# Editing an antibody Fv against a Pseudomonas DUF6957 protein

The target is a DUF6957 domain-containing protein from Pseudomonas.

Target sequence (residues named without a prefix): MHLLHIAEAIALDGQPLPGASEAEGELIKTRVAETGKAYCAAVAWVIVDVLDVDAEPLAALGSLPIVLFSHSVLLHSTGDYENNERIKTGYATSYEGRGIFETSDTIFVLVGQGFRKSVSIKLLNQVPSRSWAP

Starting Fv (heavy chain H:, light chain L:, each numbered sequentially): VH: QVQLVQSGAEVKKPGSSVKVSCKASGGNVLRLIISWVRQAPGQGLEYLGEVKFVDDRTNYNKKFKGRVTITADKSTSTAYMELSSLRSEDTAVYYCARSDLPLTSSDKNYLYWGQGTMVTVSS VL: DVVMTQSPLSLPVTLGQPASISCRSSQSLLFNYRINYLNWFQQRPGQSPRRLIYKASNRDSGVPDRFSGSGSGTDFTLKISRVEAEDVGVYYCMQDLDETLTFGQGTKLEIK

In silico complex, binder last:
């Protein structure tokens, strides 16, 4: 049961969302390079609304109750992630639905179609931040 | 020195087509998003659609689907809006509006309007 | 499509007095807990529209601070703290959350 709930949380399903086109991704990379902030190109991604989290402490830190799962990292500007690595991010500081997902230290370029769904904070905390298994 | 300049007024017969141009100057051509909005005499504003220059992706108001075609020419920084099968109710001022594709959360959100193009449809 | 309803449609105001325009949407315009995709435009007689407010409360560049926007979800307000002669025109709200952008009917502001 526990493993089935984790599998459901990370699955590539939910409300379909468009991401950045290849051309948009190249513009974003160029612009981000000018800022010096790290960027990461990610495919097979899921925007996760985190349920049952206390929103006031997050808002005080400038964060939204939203994280990103990616089943395959294509590129990380500083090499922190390996190609095709599976990741879970920290909370977003910005996401406006344009194929850009931003955390405090990284801008994620969301390549191609992905999904959006909700996951409880309890279940979310059971998914490792890196290299999780489907 | 951002400018949007539209083509001149047009008088058209019912059943024909009109193509209005919108030339942008200044800024990065690949970031251009050009939207089209019309205003019939004495009426409010109505969205027609838009084009993103980076990848030529368009979006159209469903009311006009099949009659409106919006294109971009990166080499001239010009967008075109073509409305076909014209009717008298298409008589309006047609505006283009420009924004730049935001690439980071720190990018400013600017919006500029063209001067408008009067299209008159009469028999 | 998202329906935008403005009130009032006609607004006569005495110079120097405040003015307030309401806009209601048929669907919530709140995105990601924080962003309301609601804009306010001013169209002076014979001119192209000009954006005053974006994301419900942000003044566009060059817009005087007597203009302010507020509200969230489905109910939004544009306020002018002290109306000036140059404020005559038609004001429109517009939503850009949905793929098809839609405008309110307009509010004609006139000096009494």
């Amino acid at each position: 049961m526990h493993l089935l709930h984790i599998a459901e949380a990370i699955a590539l399903d939910g409300q379909p969302l468009p991401g950045a086109s290849e051309a948009e991704g190249e513009l974003i990379k160029t612009r981000v390079a000018e800022t010096g902030k790290a960027y990461c190109a990610a495919v097979a991604w899921v925007i996760v609304d985190v349920l049952d989290v206390d929103a006031e402490p997050l808002a005080a830190l400038g964060s939204l109750p939203i994280v990103l799962f990616s089943h395959s990292v294509l590129l990380h500007s500083t090499g922190d992630y390996e190609n095709n690595e599976r990741i879970k991010t920290g909370y977003a500081t910005s996401y406006e639905g344009r194929g850009i997902f931003e955390t405090s230290d990284t801008i994620f370029v969301l390549v191609g179609q992905g999904f959006r769904k909700s996951v409880s904070i309890k279940l979310l905390n059971q998914v490792p931040s890196r290299s999780w298994a489907p | 020195q951002v400018q949007l300049v539209q083509s001149g007024a047009e008088v058209k017969k019912p059943g024909s087509s009109v193509k209005v141009s919108c030339k942008a100057s200044g800024g990065n051509v690949l970031r251009l998003i050009i939207s089209w909005v019309r205003q019939a005499p004495g009426q409010g504003l109505e969205y027609l659609g838009e084009v993103k220059f980076v990848d030529d992706r368009t979006n159209y108001n469903k009311k006009f689907k099949g009659r409106v075609t919006i294109t971009a020419d990166k080499s001239t920084s010009t967008a075109y809006m073509e409305l076909s099968s014209l009717r008298s109710e298409d008589t309006a001022v047609y505006y283009c509006a420009r924004s730049d594709l935001p690439l980071t959360s720190s990018d400013k959100n600017y919006l500029y309007w063209g001067q408008g193009t009067m299209v008159t449809v009469s028999s | 499509d998202v329906v935008m309803t403005q009130s009032p449609l006609s607004l006569p105001v005495t110079l120097g007095q405040p003015a307030s325009i309401s806009c209601r949407s048929s669907q919530s315009l709140l995105f990601n807990y924080r962003i309301n995709y609601l804009n306010w435009f001013q169209q002076r007689p014979g001119q192209s529209p000009r954006r005053l407010i974006y994301k419900a409360s942000n003044r566009d560049s060059g817009v005087p601070d007597r203009f302010s926007g507020s509200g969230s979800g489905t109910d939004f307000t544009l306020k002018i703290s002290r109306v000036e002669a140059e404020d005559v025109g038609v004001y429109y709200c517009m939503q850009d959350l949905d793929e098809t952008l839609t405008f309110g009917q307009g509010t004609k502001l006139e000096i009494k």

Every structure and outcome here reflects a computational prediction of the interface, not a laboratory measurement.

## 1. L:Tyr33→Glu

Problem: Is predicted binding worse or better with L:Tyr33→Glu in CDR-L1?

Solution: Far worse, so the starting Fv remains the working design. The tyrosine hydrogen-bonds to the target's Asp49 and rests against Pro65 and Ile66, whereas the variant cannot be placed reliably on the target. Glutamate probably suffers from bringing a negative charge next to Asp49 and a nonpolar patch.

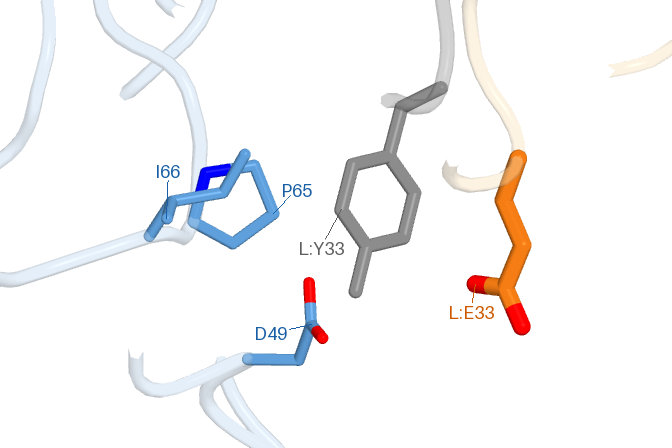
L:Tyr33→Glu, with the old side chain in gray, the new one in orange, and target residues Asp49, Pro65 and Ile66 in blue. Only one of the repeated predictions is pictured each time, with dashes for its possible hydrogen bonds; a bond that most other predictions lack is treated as absent in the text.

## 2. L:Asn32→Leu

Problem: I only have budget for variants predicted to improve binding. Does L:Asn32→Leu in CDR-L1 qualify?

Solution: It doesn't; predicted binding is about flat, and the edit is dropped. Asparagine touches Ile66 and hydrogen-bonds to Arg116 and the Tyr95 backbone. Leucine instead lies against Tyr95 and Arg116, while H:Pro102 loses contact with Arg98 and L:Arg34 loses its hydrogen bond to the Ser63 backbone. The new packing may offset these losses.

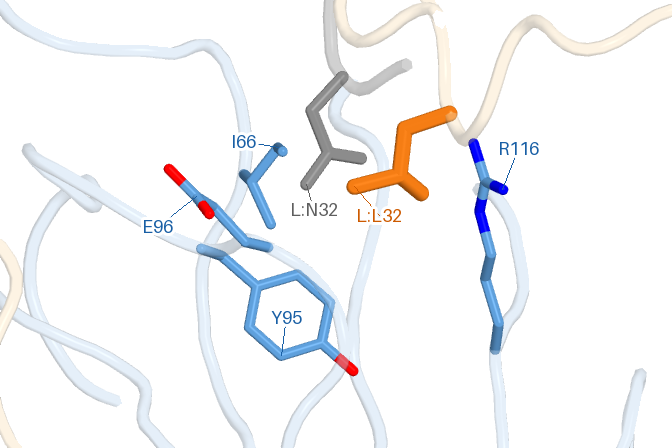
L:Asn32→Leu with target residues Ile66, Tyr95, Glu96 and Arg116.

## 3. H:Leu30→Val and H:Leu103→Asp

Problem: I need a binder at least as good as the working design. Is H:Leu30→Val in CDR-H1 with H:Leu103→Asp in CDR-H3 expected to clear that bar?

Solution: No, it falls far short in the prediction, and both leucines stay. Each touches Leu27 on a target helix, and H:Leu103 also meets Ile28 and Arg31. No dependable binding arrangement emerges for the variant. A carboxylate beside Leu27 and Ile28 is plausibly costly, even with Arg31 nearby, but the two edits cannot be judged separately.

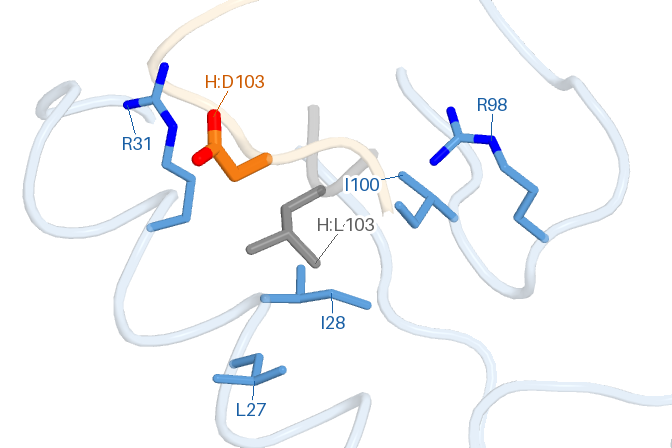
H:Leu103→Asp, overlaid on the earlier design's pose, with target residues Leu27, Ile28, Arg31, Arg98 and Ile100.

## 4. L:Phe31→Ser

Problem: Does L:Phe31→Ser in CDR-L1 sacrifice predicted binding strength?

Solution: Yes, much of the predicted strength is sacrificed, so phenylalanine stays. Its ring lies against Glu96 and Gly97 in a target loop, and with serine the Fv's placement becomes uncertain. Glycine leaves the backbone accessible to a flat ring, a surface that small, polar serine probably cannot cover.

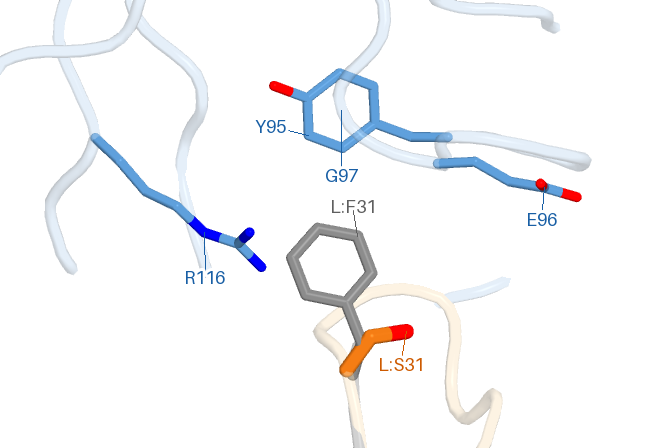
L:Phe31→Ser, overlaid on the earlier design's pose, with target residues Tyr95, Glu96, Gly97 and Arg116.

## 5. L:Leu101→Tyr

Problem: Is computed binding worse or better with L:Leu101→Tyr in CDR-L3?

Solution: Better, and this variant becomes the working design. Neither leucine nor tyrosine touches the target consistently, so the contacts do not explain the gain. The larger ring might support neighboring binder loops, but that is conjecture.

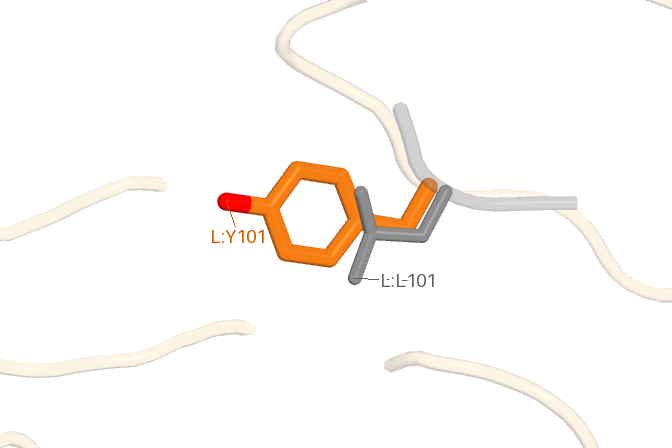
L:Leu101→Tyr, with no target residue near enough to be drawn.

## 6. H:Asp55→Gly and H:Leu103→Val

Problem: My budget covers only predicted improvements. Does H:Asp55→Gly in CDR-H2 with H:Leu103→Val in CDR-H3 qualify?

Solution: It doesn't; predicted binding drops sharply, and neither edit is kept. H:Asp55 hydrogen-bonds to Ser21, though it sits near the like-charged Glu24, and H:Leu103 nestles against Leu27, Ile28 and Arg31. The variant yields no trustworthy complex. Glycine removes the hydrogen-bonding side chain and valine has less reach, so either could outweigh any relief of repulsion.

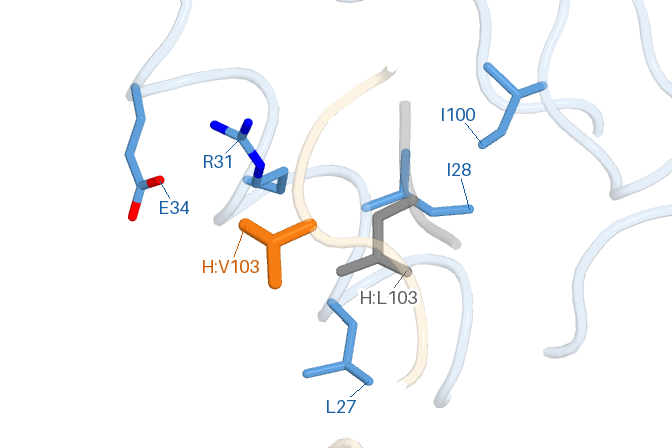
H:Leu103→Val, overlaid on the earlier design's pose, with target residues Leu27, Ile28, Arg31, Glu34 and Ile100.

## 7. H:Leu30→Asp and L:Tyr33→Phe

Problem: I need to at least match the working design. Does H:Leu30→Asp in CDR-H1 with L:Tyr33→Phe in CDR-L1 clear that bar?

Solution: No, its modelled binding falls short, and it is set aside. Aspartate still touches Leu27, but phenylalanine holds none of tyrosine's contacts with Asp49, Pro65 and Ile66. The links from H:Pro102 to Arg98 and from L:Arg34 to Ser63 also disappear. This casts suspicion on the light-chain edit, though the pair alone cannot settle it.

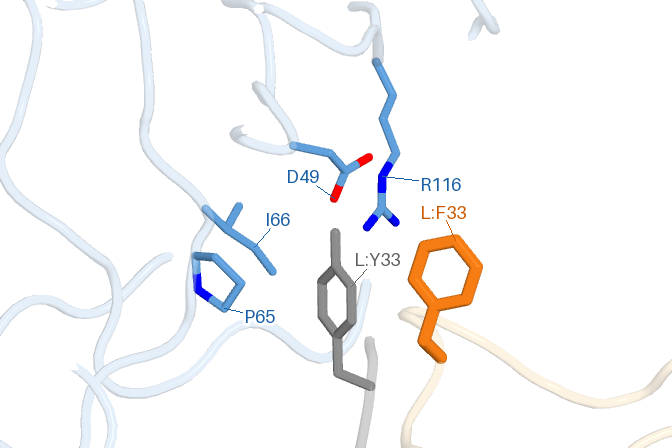
L:Tyr33→Phe with target residues Asp49, Pro65, Ile66 and Arg116.

## 8. H:Arg31→Asn and H:Val54→Ser

Problem: Does H:Arg31→Asn in CDR-H1 with H:Val54→Ser in CDR-H2 sacrifice computed binding strength?

Solution: Yes, the computed loss is large, and both edits are discarded. Asparagine removes a positive charge near the target's own Arg31 but only grazes Leu27. Valine fits against Ala23, Glu24 and Leu27, which serine hardly reaches, and H:Asp55 loses its hydrogen bond to Ser21. Looser packing on the helix is a likely cause, although neither edit is isolated.

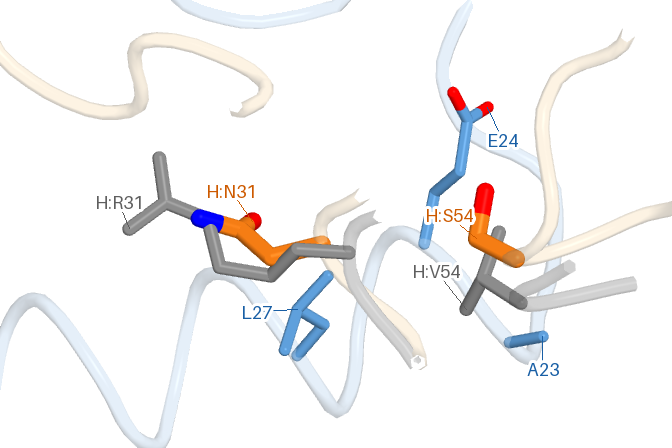
H:Val54→Ser and H:Arg31→Asn with target residues Ala23, Glu24 and Leu27.

## 9. H:Val54→Leu and L:Tyr33→Leu

Problem: Is predicted binding worse or better with H:Val54→Leu in CDR-H2 plus L:Tyr33→Leu in CDR-L1?

Solution: Far worse, and the working design stands. The variant has no well-defined position on the target. Leucine may crowd the space valine fills beside Ala23, Glu24 and Leu27, while in the light chain it cannot reproduce tyrosine's hydrogen bond to Asp49. Either edit, or both, could be responsible.

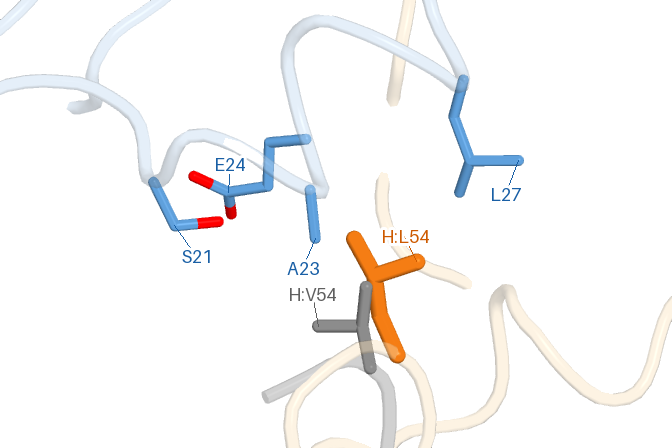
H:Val54→Leu with target residues Ser21, Ala23, Glu24 and Leu27.

## 10. H:Pro102→Arg

Problem: I can only fund variants expected to bind better. Does H:Pro102→Arg in CDR-H3 qualify?

Solution: It doesn't; expected binding is essentially flat, and proline stays. Proline leans on Arg98, whereas arginine forms a salt bridge with Glu96. The exchange seems roughly even, perhaps because pairing charges requires stripping some water from both.

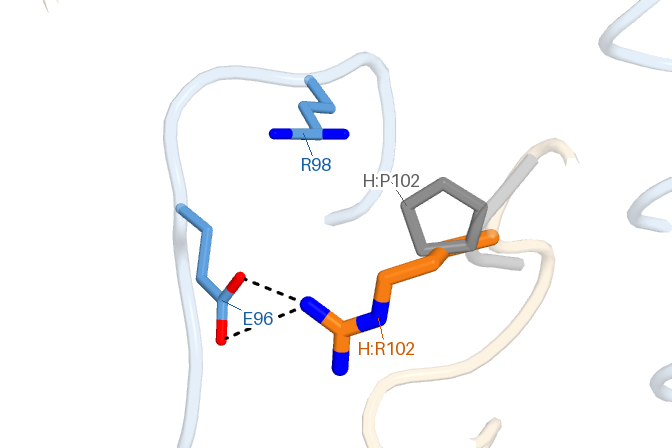
H:Pro102→Arg with target residues Glu96 and Arg98.

## 11. L:Ile35→Arg

Problem: I need a variant no weaker than the working design. Is L:Ile35→Arg in CDR-L1 predicted to clear that bar?

Solution: No, it falls short and is not adopted. Isoleucine's packing against Glu96 gives way to a salt bridge with the same residue. L:Lys55 already pairs with Glu96 in the starting design, so another positive charge may add less than the nonpolar contact provides.

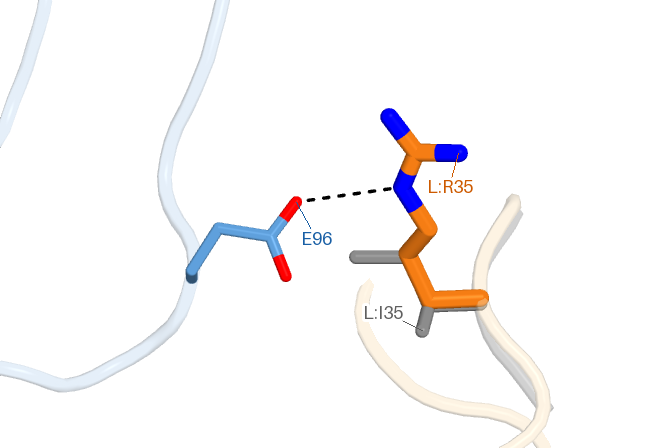
L:Ile35→Arg with target residue Glu96.

## 12. L:Tyr33→Phe

Problem: Does L:Tyr33→Phe in CDR-L1, on its own, sacrifice modelled binding strength?

Solution: Yes, modelled strength is sacrificed, and the edit is rejected. Without its hydroxyl, the ring merely brushes Asp49 and leaves Pro65 and Ile66. L:Arg34 loses its bond to the Ser63 backbone, and H:Arg31 is no longer near the target's Arg31. In this version of the loop, the hydroxyl appears to hold the ring in place. This edit could by itself account for the decline in variant 7.

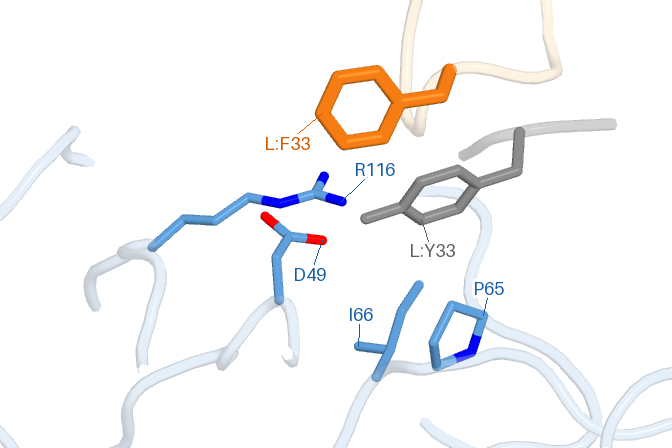
L:Tyr33→Phe with target residues Asp49, Pro65, Ile66 and Arg116.

## 13. L:Ile35→Leu

Problem: Is predicted binding worse or better with L:Ile35→Leu in CDR-L1?

Solution: Better, and the edit joins L:Leu101→Tyr in the working design. Both isomers rest on Glu96, but the contacts around them shift. The L:Phe31 backbone gains a hydrogen bond to Arg116, and L:Tyr33 leaves Asp49, Pro65 and Ile66 for Ala55. Moving the side chain's branch point away from the backbone may let the loop settle more favorably.

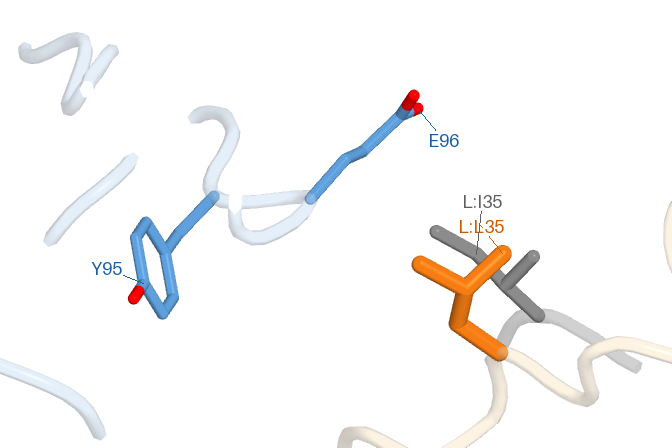
L:Ile35→Leu with target residues Tyr95 and Glu96.

## 14. H:Leu103→Phe

Problem: Only computed gains in binding fit my budget. Does H:Leu103→Phe in CDR-H3 qualify?

Solution: It doesn't; computed binding goes down, so leucine stays. Phenylalanine meets the same Leu27, Ile28 and Arg31. However, L:Phe31 loses its backbone bond to Arg116, and L:Tyr33 returns from Ala55 to Asp49, Pro65 and Ile66. The bulkier ring may alter how the whole Fv sits.

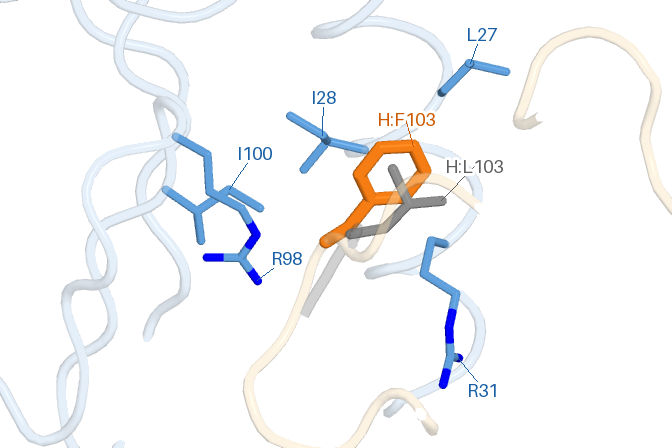
H:Leu103→Phe with target residues Leu27, Ile28, Arg31, Arg98 and Ile100.

## 15. H:Leu30→Lys

Problem: I need a binder at least as good as the working design. Does H:Leu30→Lys in CDR-H1 clear that bar?

Solution: Yes, it roughly matches it in predicted binding, but with no gain it is not carried forward. Lysine touches Leu27 just as leucine does. Its hydrocarbon stem probably supplies the contact while its charged tip stays in water.

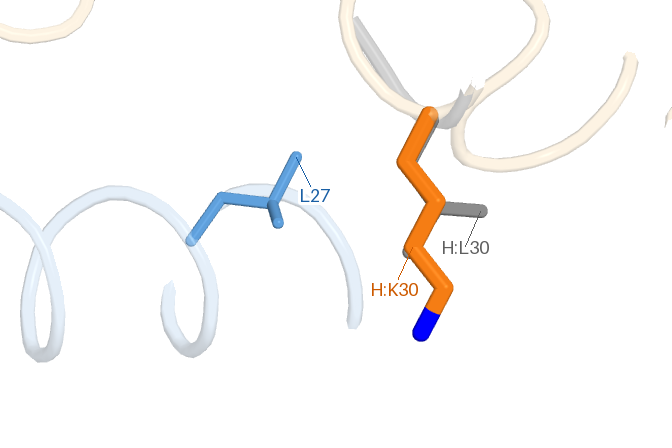
H:Leu30→Lys with target residue Leu27.

## 16. H:Thr104→Ile and L:Tyr33→Pro

Problem: Does H:Thr104→Ile in CDR-H3 with L:Tyr33→Pro in CDR-L1 sacrifice predicted binding strength?

Solution: No, predicted strength improves, and both edits are kept. Isoleucine retains threonine's contact with Ile107 and also reaches Arg31. Proline trades tyrosine's contact with Ala55 for Pro65, while L:Asn32 and L:Arg34 settle against Leu64. Added nonpolar surface in CDR-H3 and a stiffer CDR-L1 could each help, and neither edit can be credited alone.

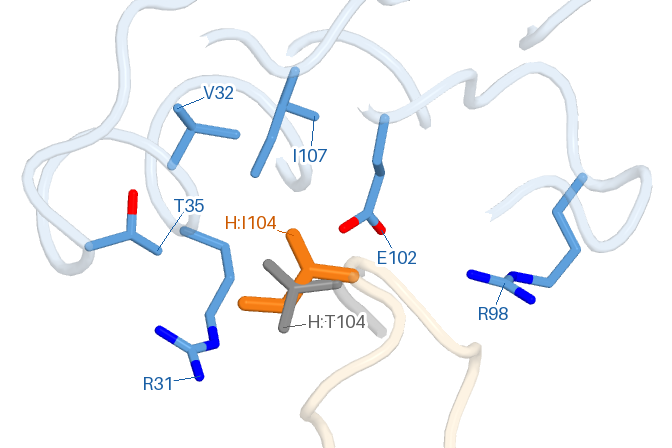
H:Thr104→Ile with target residues Arg31, Val32, Thr35, Arg98, Glu102 and Ile107.

## The resulting design

Variant 16 is the best overall, with far better predicted binding than the starting Fv. It carries H:Thr104→Ile, L:Tyr33→Pro, L:Ile35→Leu and L:Leu101→Tyr.

Final sequence: VH: QVQLVQSGAEVKKPGSSVKVSCKASGGNVLRLIISWVRQAPGQGLEYLGEVKFVDDRTNYNKKFKGRVTITADKSTSTAYMELSSLRSEDTAVYYCARSDLPLISSDKNYLYWGQGTMVTVSS VL: DVVMTQSPLSLPVTLGQPASISCRSSQSLLFNPRLNYLNWFQQRPGQSPRRLIYKASNRDSGVPDRFSGSGSGTDFTLKISRVEAEDVGVYYCMQDLDETYTFGQGTKLEIK

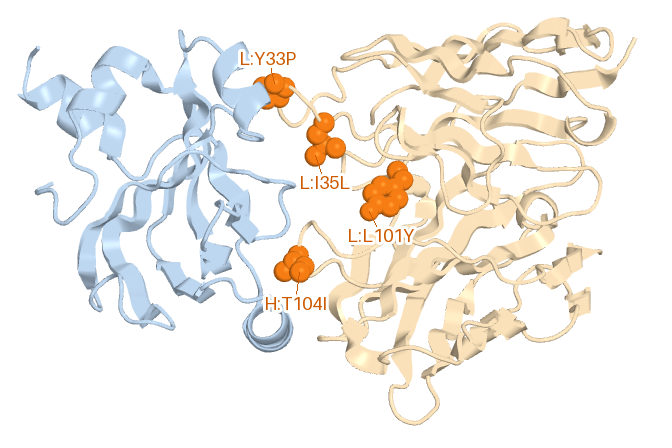
The whole final complex, with the target in pale blue, the binder in pale orange, and side chains that differ from the start as orange spheres.

## What does this target want from a binder?

Along the target helix from Ala23 to Arg31, the predictions favor medium-sized aliphatic side chains: H:Val54, H:Leu103 and H:Ile104. Leucine outperforms phenylalanine at H:103, while the remaining evidence for these positions comes from paired edits. H:30 is more permissive, accepting leucine or lysine. Polar contacts surround this patch in the final model, with salt bridges from H:Lys52 to Glu24 and H:Asp107 to Arg31, and hydrogen bonds from H:Asp55 to Ser21 and H:Ser105 to Glu102.

At the target loop from Tyr95 to Arg98, they favor a ring at L:31 and leucine at L:35, with L:Lys55 pairing with Glu96 and L:Tyr37 bonding to that residue's backbone. L:32 and H:102 each tolerate a different chemistry without gaining from it. The choice at L:33 may depend on its neighbors: tyrosine beats phenylalanine and glutamate in the original loop, yet the best design sets proline against Pro65. Tyrosine is preferred at L:101 despite lacking a lasting target contact.

The predictions argue against shrinking L:Phe31 to serine, placing an acid near Asp49, changing the size of H:Val54 or H:Leu103, and trading the packing at L:35 for another salt bridge to Glu96.